# Designing a minibinder against a Kp4 domain protein

A phenylalanine on a loop, an aromatic side chain among largely polar neighbours, was the most distinctive residue of this site on the target, a killer toxin Kp4 domain-containing protein. Facing it was a minibinder of 93 residues. All structures and binding effects described here were computed rather than measured.

Target sequence: MRYSLGLIPALALSVSALGINCQGSSQCSDTGGRSTDILASVQKIDPNRTYFNEQRIACWESENHTGLCAFLQGTGGIQGSLIPELVQDLVNHGCTRCGSVPVFFNSGDNNINDHGELTINYVSSTGGCNGLC

Starting binder: QERSLSALIFYHLNRLRKEFRKRKGLGHEGGEELAREIFELAREYFREQGLPDFNADYSGLDEAEFRALAAKVDRVFRSPEFYERVRRRVEEL

Computed backbone of the complex, before any changes:
């Protein structure tokens, strides 16, 4: 089944037109966490839970309580059933620590400004979350 | 592979959020409140229209049944009645 929204080919020449980026805090490498740690955690996600922006989805927590967390930005909400594939997309792209993926990337819509993104980034405190939040 | 009615539903929720956030010039906090309001309005409207909850398991539908449900969902989200409900709620924000 296909949505009608993915009809325009992603032939843009800029890195932002490709959709996924591996940008993040300069501290992303300081925690010891990796995108694959986040990927492992989201395998247990409640597929029926709806996440809204800035809610922590999963975190890898360092001994200093810093970490990497996954969360949404600029979306109208995304169901848990869609999250593991998005994190897998980040990993497959080569984002070893931090990065962002358009939330409808798997439907062929790479426009973050239209629909927002799932982001893995550094946090100075995981708020006590380690693993699935 | 699971057919994704969830992706269709949440695409519409994101579309409406983007449209009304732009129309009203909402900032970050207003945009977040809008997302939650549209989500709740859509859940209410689905119940009124006899549609399954967003959390329903659709994997047991055959292809024709799934296409019919997806088409109905698309029509509901594009209906003038639902649009007006969102518009009214946004004016209250």
């Amino acid at each position: 089944m296909r949505y009608s929204l993915g009809l325009i080919p992603a032939l843009a020449l800029s890195v932002s037109a490709l959709g996924i980026n591996c940008q993040g805090s300069s501290q992303c490498s300081d925690t010891g966490g990796r995108s694959t740690d986040i990927l492992a955690s989201v395998q247990k996600i409640d597929p029926n839970r709806t996440y809204f922006n800035e809610q922590r989805i999963a975190c890898w927590e360092s001994e200093n309580h810093t970490g990497l967390c996954a969360f949404l930005q600029g979306t109208g909400g995304i169901q848990g059933s869609l999250i593991p594939e998005l994190v897998q997309d980040l990993v497959n792209h080569g984002c070893t620590r931090c990065g962002s993926v358009p939330v409808f990337f798997n439907s062929g819509d790479n426009n973050i400004n239209d629909h927002g993104e799932l982001t893995i980034n550094y946090v100075s405190s995981t708020g006590g979350c380690n693993g699935l939040c | 592979q699971e057919r994704s009615l969830s992706a269709l539903i949440f695409y519409h929720l994101n579309r409406l959020r983007k449209e009304f956030r732009k129309r009203k010039g909402l900032g970050h906090e207003g945009g977040e409140e809008l997302a939650r309001e549209i989500f709740e309005l859509a859940r209410e409207y689905f119940r009124e229209q006899g549609l399954p909850d967003f959390n329903a398991d659709y994997s047991g539908l055959d292809e024709a049944e799934f296409r019919a449900l997806a088409a109905k969902v698309d029509r509901v989200f594009r209906s003038p009645e639902f649009y007006e409900r969102v518009r009214r709620r946004v004016e209250e924000l």

That phenylalanine, target F104, lay against the binder's first helix, as did H115 and the stretch from G74 to Q79. The second helix covered target T50, F52 and N53. Each variant carried one binder mutation and was compared with the running best, initially the starting design.

## R17Y

Binder R17, in helix 1, hydrogen-bonded to the backbone of target G74 and T75 and rested against T75 and G76. With R17Y in place, the binder was predicted to outbind the starting design by a wide margin, and the mutation was carried forward.

The tyrosine gave up those hydrogen bonds but stayed against T75 and G76. Nearby contacts shifted: binder F10 reached target F104, and binder S6 and Y11 gained hydrogen bonds to target S81 and H115, respectively. A flat ring probably suited the exposed backbone of this glycine-rich stretch better than a flexible arginine.

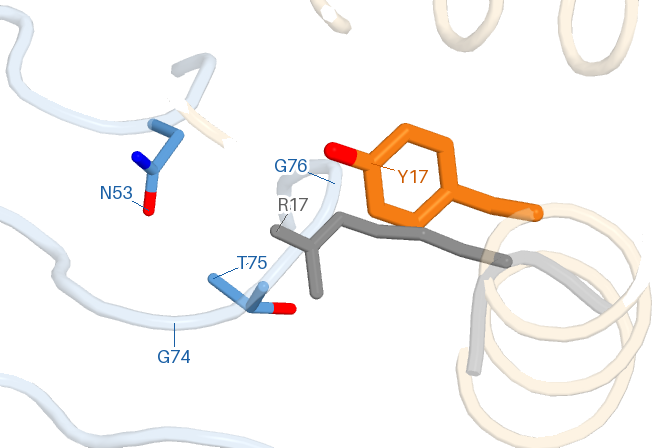
R17Y beside target G74, T75 and G76, with the old side chain gray, the new one orange and target residues blue. Dashes in these pictures mark polar contacts in a single prediction; the description keeps to bonds found in a majority of the models.

## F39E

Binder F39, in helix 2, lay across target T50, F52, G76 and G77. If F39E was introduced, binding was expected to weaken sharply.

The variant could not be placed reliably on the target. The likely cause was the exchange of a broad nonpolar ring for a carboxylate, which is costly to bury without a positive partner.

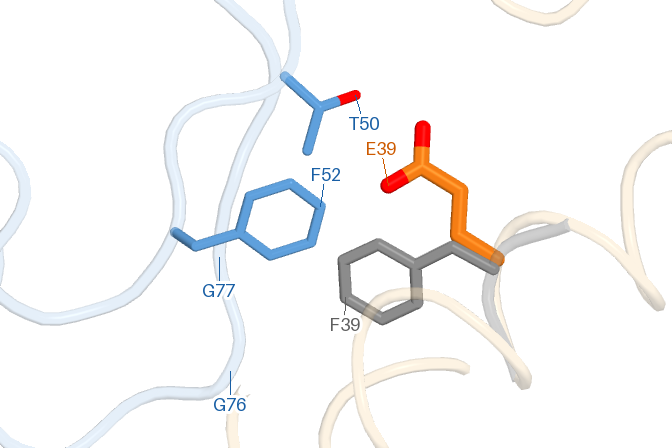
F39E laid onto the earlier design's pose, near target T50, F52, G76 and G77.

## A7R

Binder A7, in helix 1, only grazed target L82, F104 and S107. When A7R was introduced into the running best, predicted binding held steady, and the alanine was kept.

The arginine formed a salt bridge with target E85, touched N106 and hydrogen-bonded to S107. These gains may have been offset by the cost of desolvating and immobilizing a long, charged side chain.

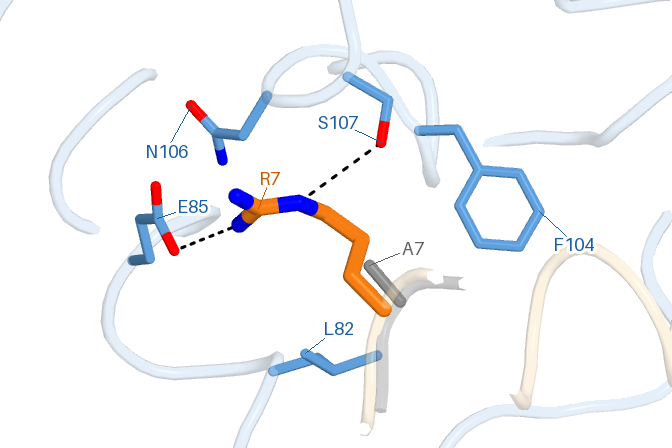
A7R with target L82, E85, F104, N106 and S107.

## H28L

Binder H28, in the loop after helix 1, leaned on target G74 and T75. With H28L in place, the modelled binder appeared to underperform the running best.

The leucine made only glancing contact with target N53 and G74. A branched hydrocarbon was probably a poor match for this polar edge of the site.

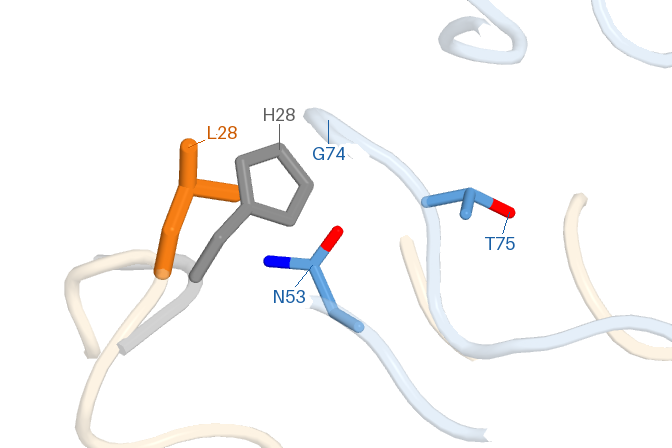
H28L near target N53, G74 and T75.

## F39N

This mutation put a small, neutral amide in place of the binder ring that covered target T50, F52, G76 and G77. If F39N was introduced, binding was predicted to become much weaker.

No dependable bound arrangement emerged. Since asparagine is uncharged, charge alone could not explain both results at position 39. The common factor seemed to be loss of the large hydrophobic ring.

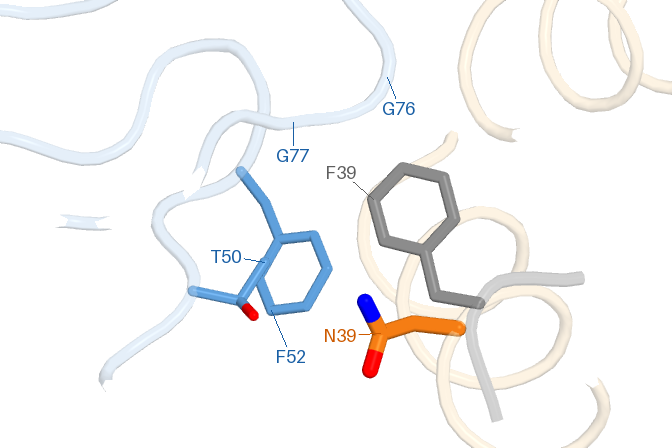
F39N with target T50, F52, G76 and G77.

## Y11W

Binder Y11, in helix 1, sat against target F104 and H115 and hydrogen-bonded to the latter. When Y11W was introduced, computed binding was essentially unchanged, so the tyrosine stayed.

Tryptophan touched the same residues without the hydrogen bond. This suggested that either aromatic side chain could serve here, with the bond contributing little or being offset by the larger ring.

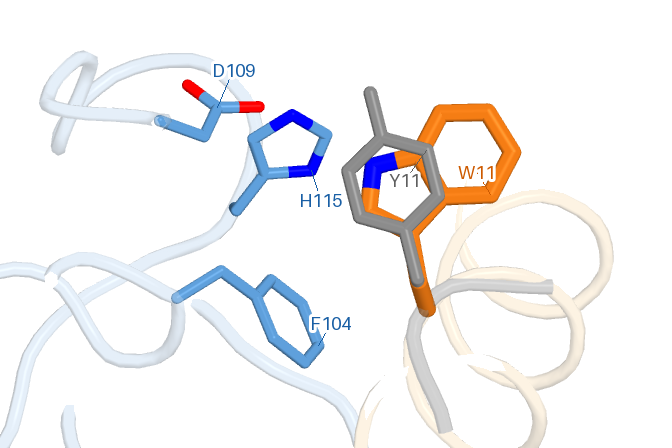
Y11W beside target F104, D109 and H115.

## H28R

The binder's loop histidine, resting against target G74 and T75, was here exchanged for arginine. With H28R in place, the binder was predicted to outbind the running best, and R17Y/H28R became the basis for comparison.

R28 kept contact with target G74, formed a salt bridge with E117 and used its backbone to hydrogen-bond to N53. The backbone of binder G30 also bonded to target N53 and E54, although binder Y11 lost its hydrogen bond to H115. The long cationic side chain plausibly anchored the loop where its backbone could engage the target.

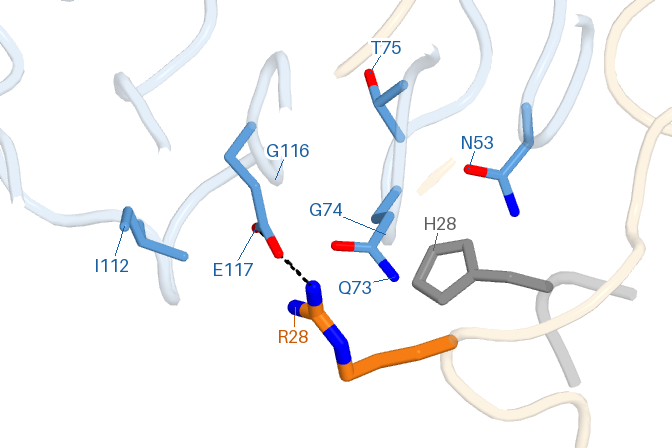
H28R among target N53, G74, T75 and E117.

## F10Q

Binder F10, in helix 1, nestled against target G77, I78, Q79 and F104. If F10Q was introduced, a large loss of binding was expected.

The model gave no trustworthy placement for this variant. Glutamine has similar reach but lacks a broad hydrophobic face, which was probably needed to fill the space between the target's strand and F104.

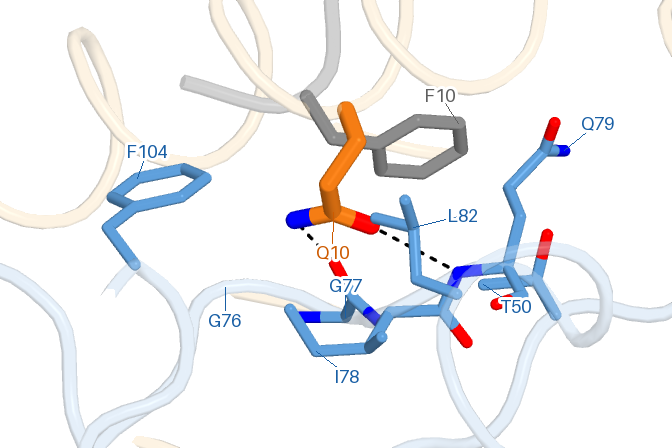
F10Q with target G77, I78, Q79 and F104.

## E2P

Binder E2, in the N-terminal loop, sat close to the like charge of target E85. When E2P was introduced, predicted binding stayed level, and the mutation was not retained.

Proline removed that pairing and touched target S107. The repulsion had presumably been mild, as it often is at a mobile chain end surrounded by water.

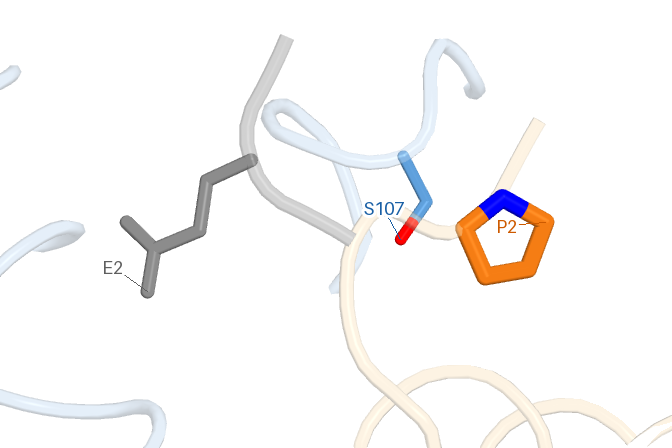
E2P near target S107, with the old binder laid onto the new pose.

## S6A

Binder S6, in helix 1, hydrogen-bonded to target Q79 and S81. With S6A in place, the binder appeared in the prediction to match the running best, which kept its serine.

Alanine merely brushed target Q79, S81 and L82. The serine's hydrogen bonds evidently added little, perhaps because water could satisfy the same groups about as well.

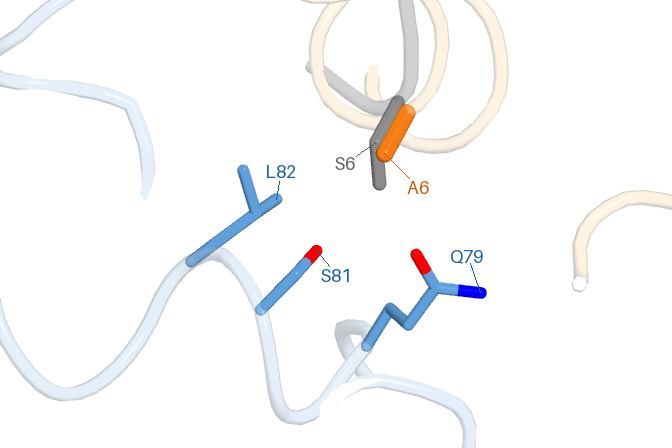
S6A beside target Q79, S81 and L82.

## R43Y

Binder R43, in helix 2, had only marginal contact with target T50 and Q79. If R43Y was introduced, modelled binding weakened greatly.

The tyrosine found no lasting partner on the target. Binder F10 lost contact with target F104, and binder K18 lost its hydrogen bond to the D114 backbone, while binder R28 gained one to the backbone of target I112. These distant changes hinted at a shifted binder, but the local contacts did not explain so large an effect.

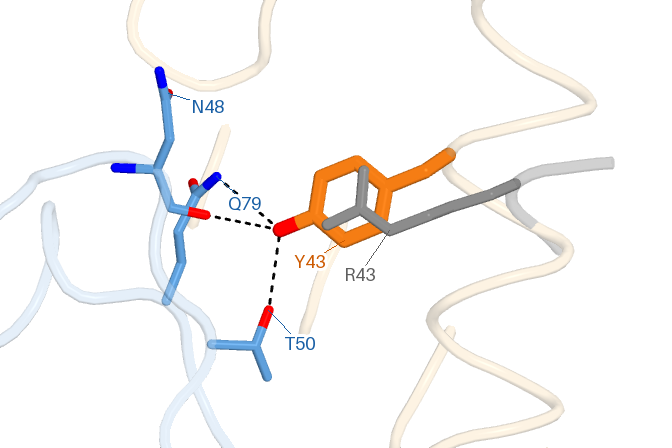
R43Y with target N48, T50 and Q79.

## R28M

Binder R28 paired with target E117, touched G74 and bonded through its backbone to N53. When R28M was introduced into the running best, predicted binding declined steeply.

Methionine lay against target G74 and T75, but the salt bridge disappeared, as did the backbone bonds from binder residues 28 and 30 to N53. Together with the histidine and leucine results, this suggested that the position rewarded length combined with positive charge.

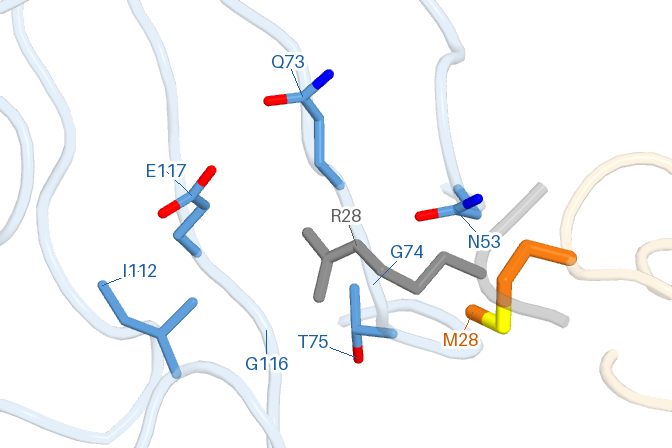
R28M among target N53, G74, T75 and E117.

## E32D

Binder E32, early in helix 2, rested on target F52. With E32D in place, the binder was expected to underperform the running best.

The shorter aspartate turned to target N53 and hydrogen-bonded to it, while binder R28 and G30 lost their backbone bonds to the target's N53–E54 loop. With charge unchanged, a reasonable inference was that aspartate gave up the F52 contact and competed with the binder's own loop for N53.

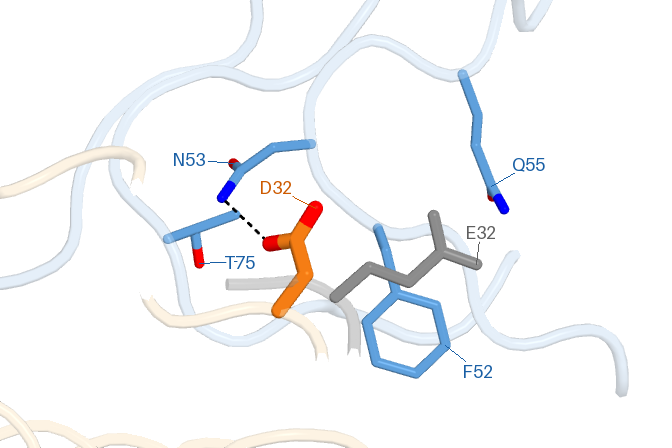
E32D near target F52, N53, Q55 and T75.

## R21Y

Binder R21, in helix 1, just reached target G74. If R21Y was introduced, binding was computed to fall off severely.

The bound arrangement became uncertain, and the arginine's slight contact offered no clear explanation. The same substitution had helped one helical turn away, at position 17, so its value seemed to depend on the exact surroundings.

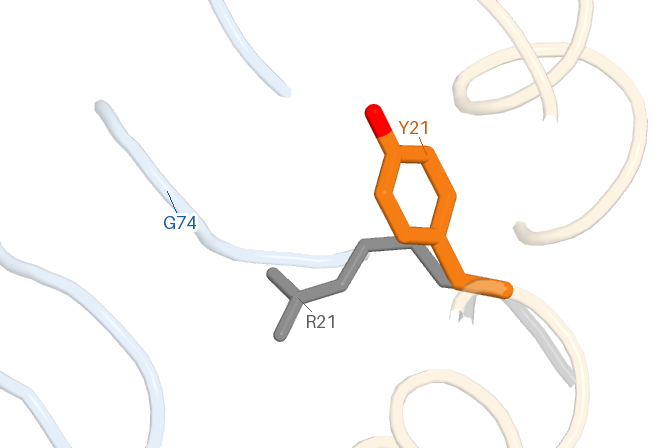
R21Y laid onto the earlier design's pose, beside target G74.

## S6Y

Here a large aromatic replaced the binder serine that hydrogen-bonded to target Q79 and S81. When S6Y was introduced, predicted binding dropped sharply.

No convincing complex was obtained. Because alanine had been tolerated, the missing serine hydrogen bonds were an unlikely cause. More probably, the tyrosine was too bulky for the gap.

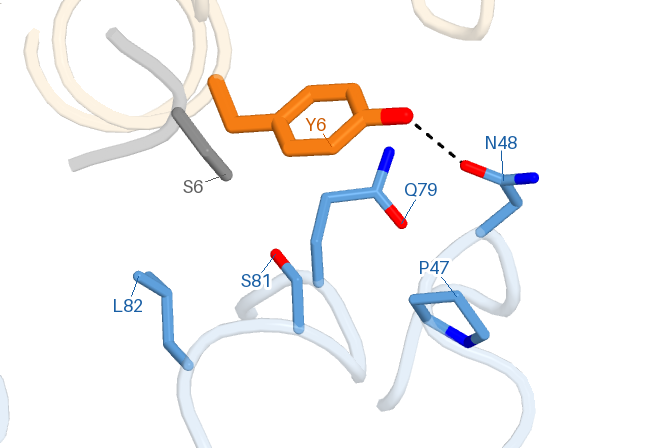
S6Y with target P47, N48, Q79, S81 and L82.

## N14Y

Binder N14, in helix 1, hydrogen-bonded to target T75 and the backbone of G76 and G77, while touching F104 and H115. With N14Y in place, the binder was predicted to fall far short of the running best.

Its position on the target was left unresolved. A compact amide can both donate and accept hydrogen bonds in a tight space, and tyrosine probably broke that network while crowding its neighbours.

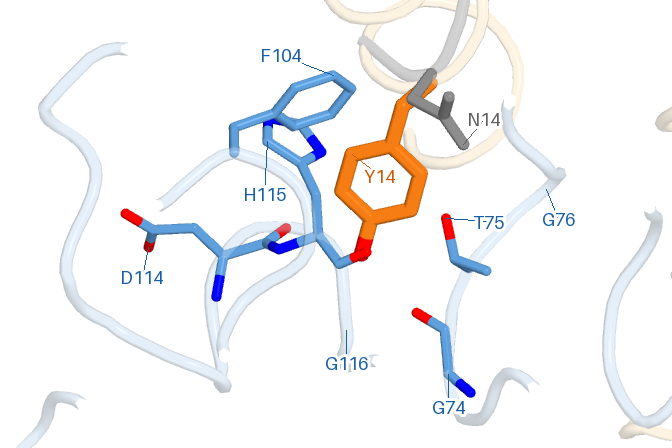
N14Y laid onto the earlier design's pose, near target T75, G76, F104 and H115.

## The resulting design

The overall best was R17Y/H28R, which was predicted to bind far better than the starting design and had a confidently modelled interface.

Final binder: QERSLSALIFYHLNRLYKEFRKRKGLGREGGEELAREIFELAREYFREQGLPDFNADYSGLDEAEFRALAAKVDRVFRSPEFYERVRRRVEEL

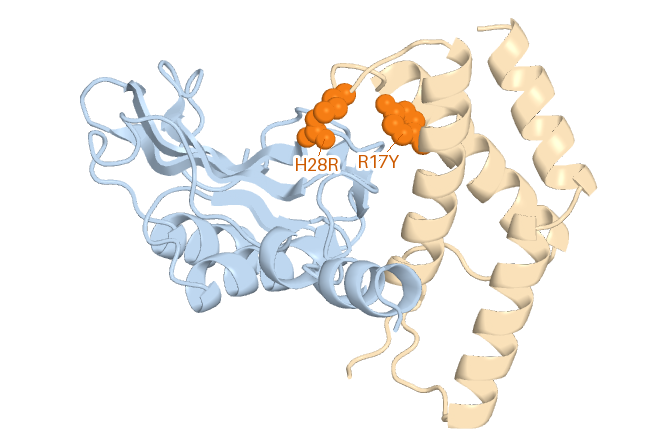
The whole final complex, with the target pale blue, the binder pale orange and the side chains of R17Y/H28R as orange spheres.

## What this target wanted from a binder

The predictions favored aromatic binder residues around the target's glycine-rich stretch: F10 against G77–Q79 and F104, Y17 over T75 and G76, and F39 across T50, F52 and the glycines. At binder position 11, tyrosine and tryptophan served about equally against target F104 and H115.

Among polar features, they favored a compact N14 bonded to the target backbone and an arginine at position 28 reaching target E117. Glutamate at binder position 32 was preferred to aspartate, apparently because it left the loop's backbone bonds to target N53 and E54 intact. Position 6 was best kept small, as serine or alanine.

The changes to avoid, according to the predictions, were polar replacements for F10 or F39, aliphatic side chains at position 28, and tyrosine at positions 6, 14, 21 or 43, even where the original residue scarcely met the target. Adding a salt bridge at position 7 or removing a like charge at position 2 brought no clear predicted gain.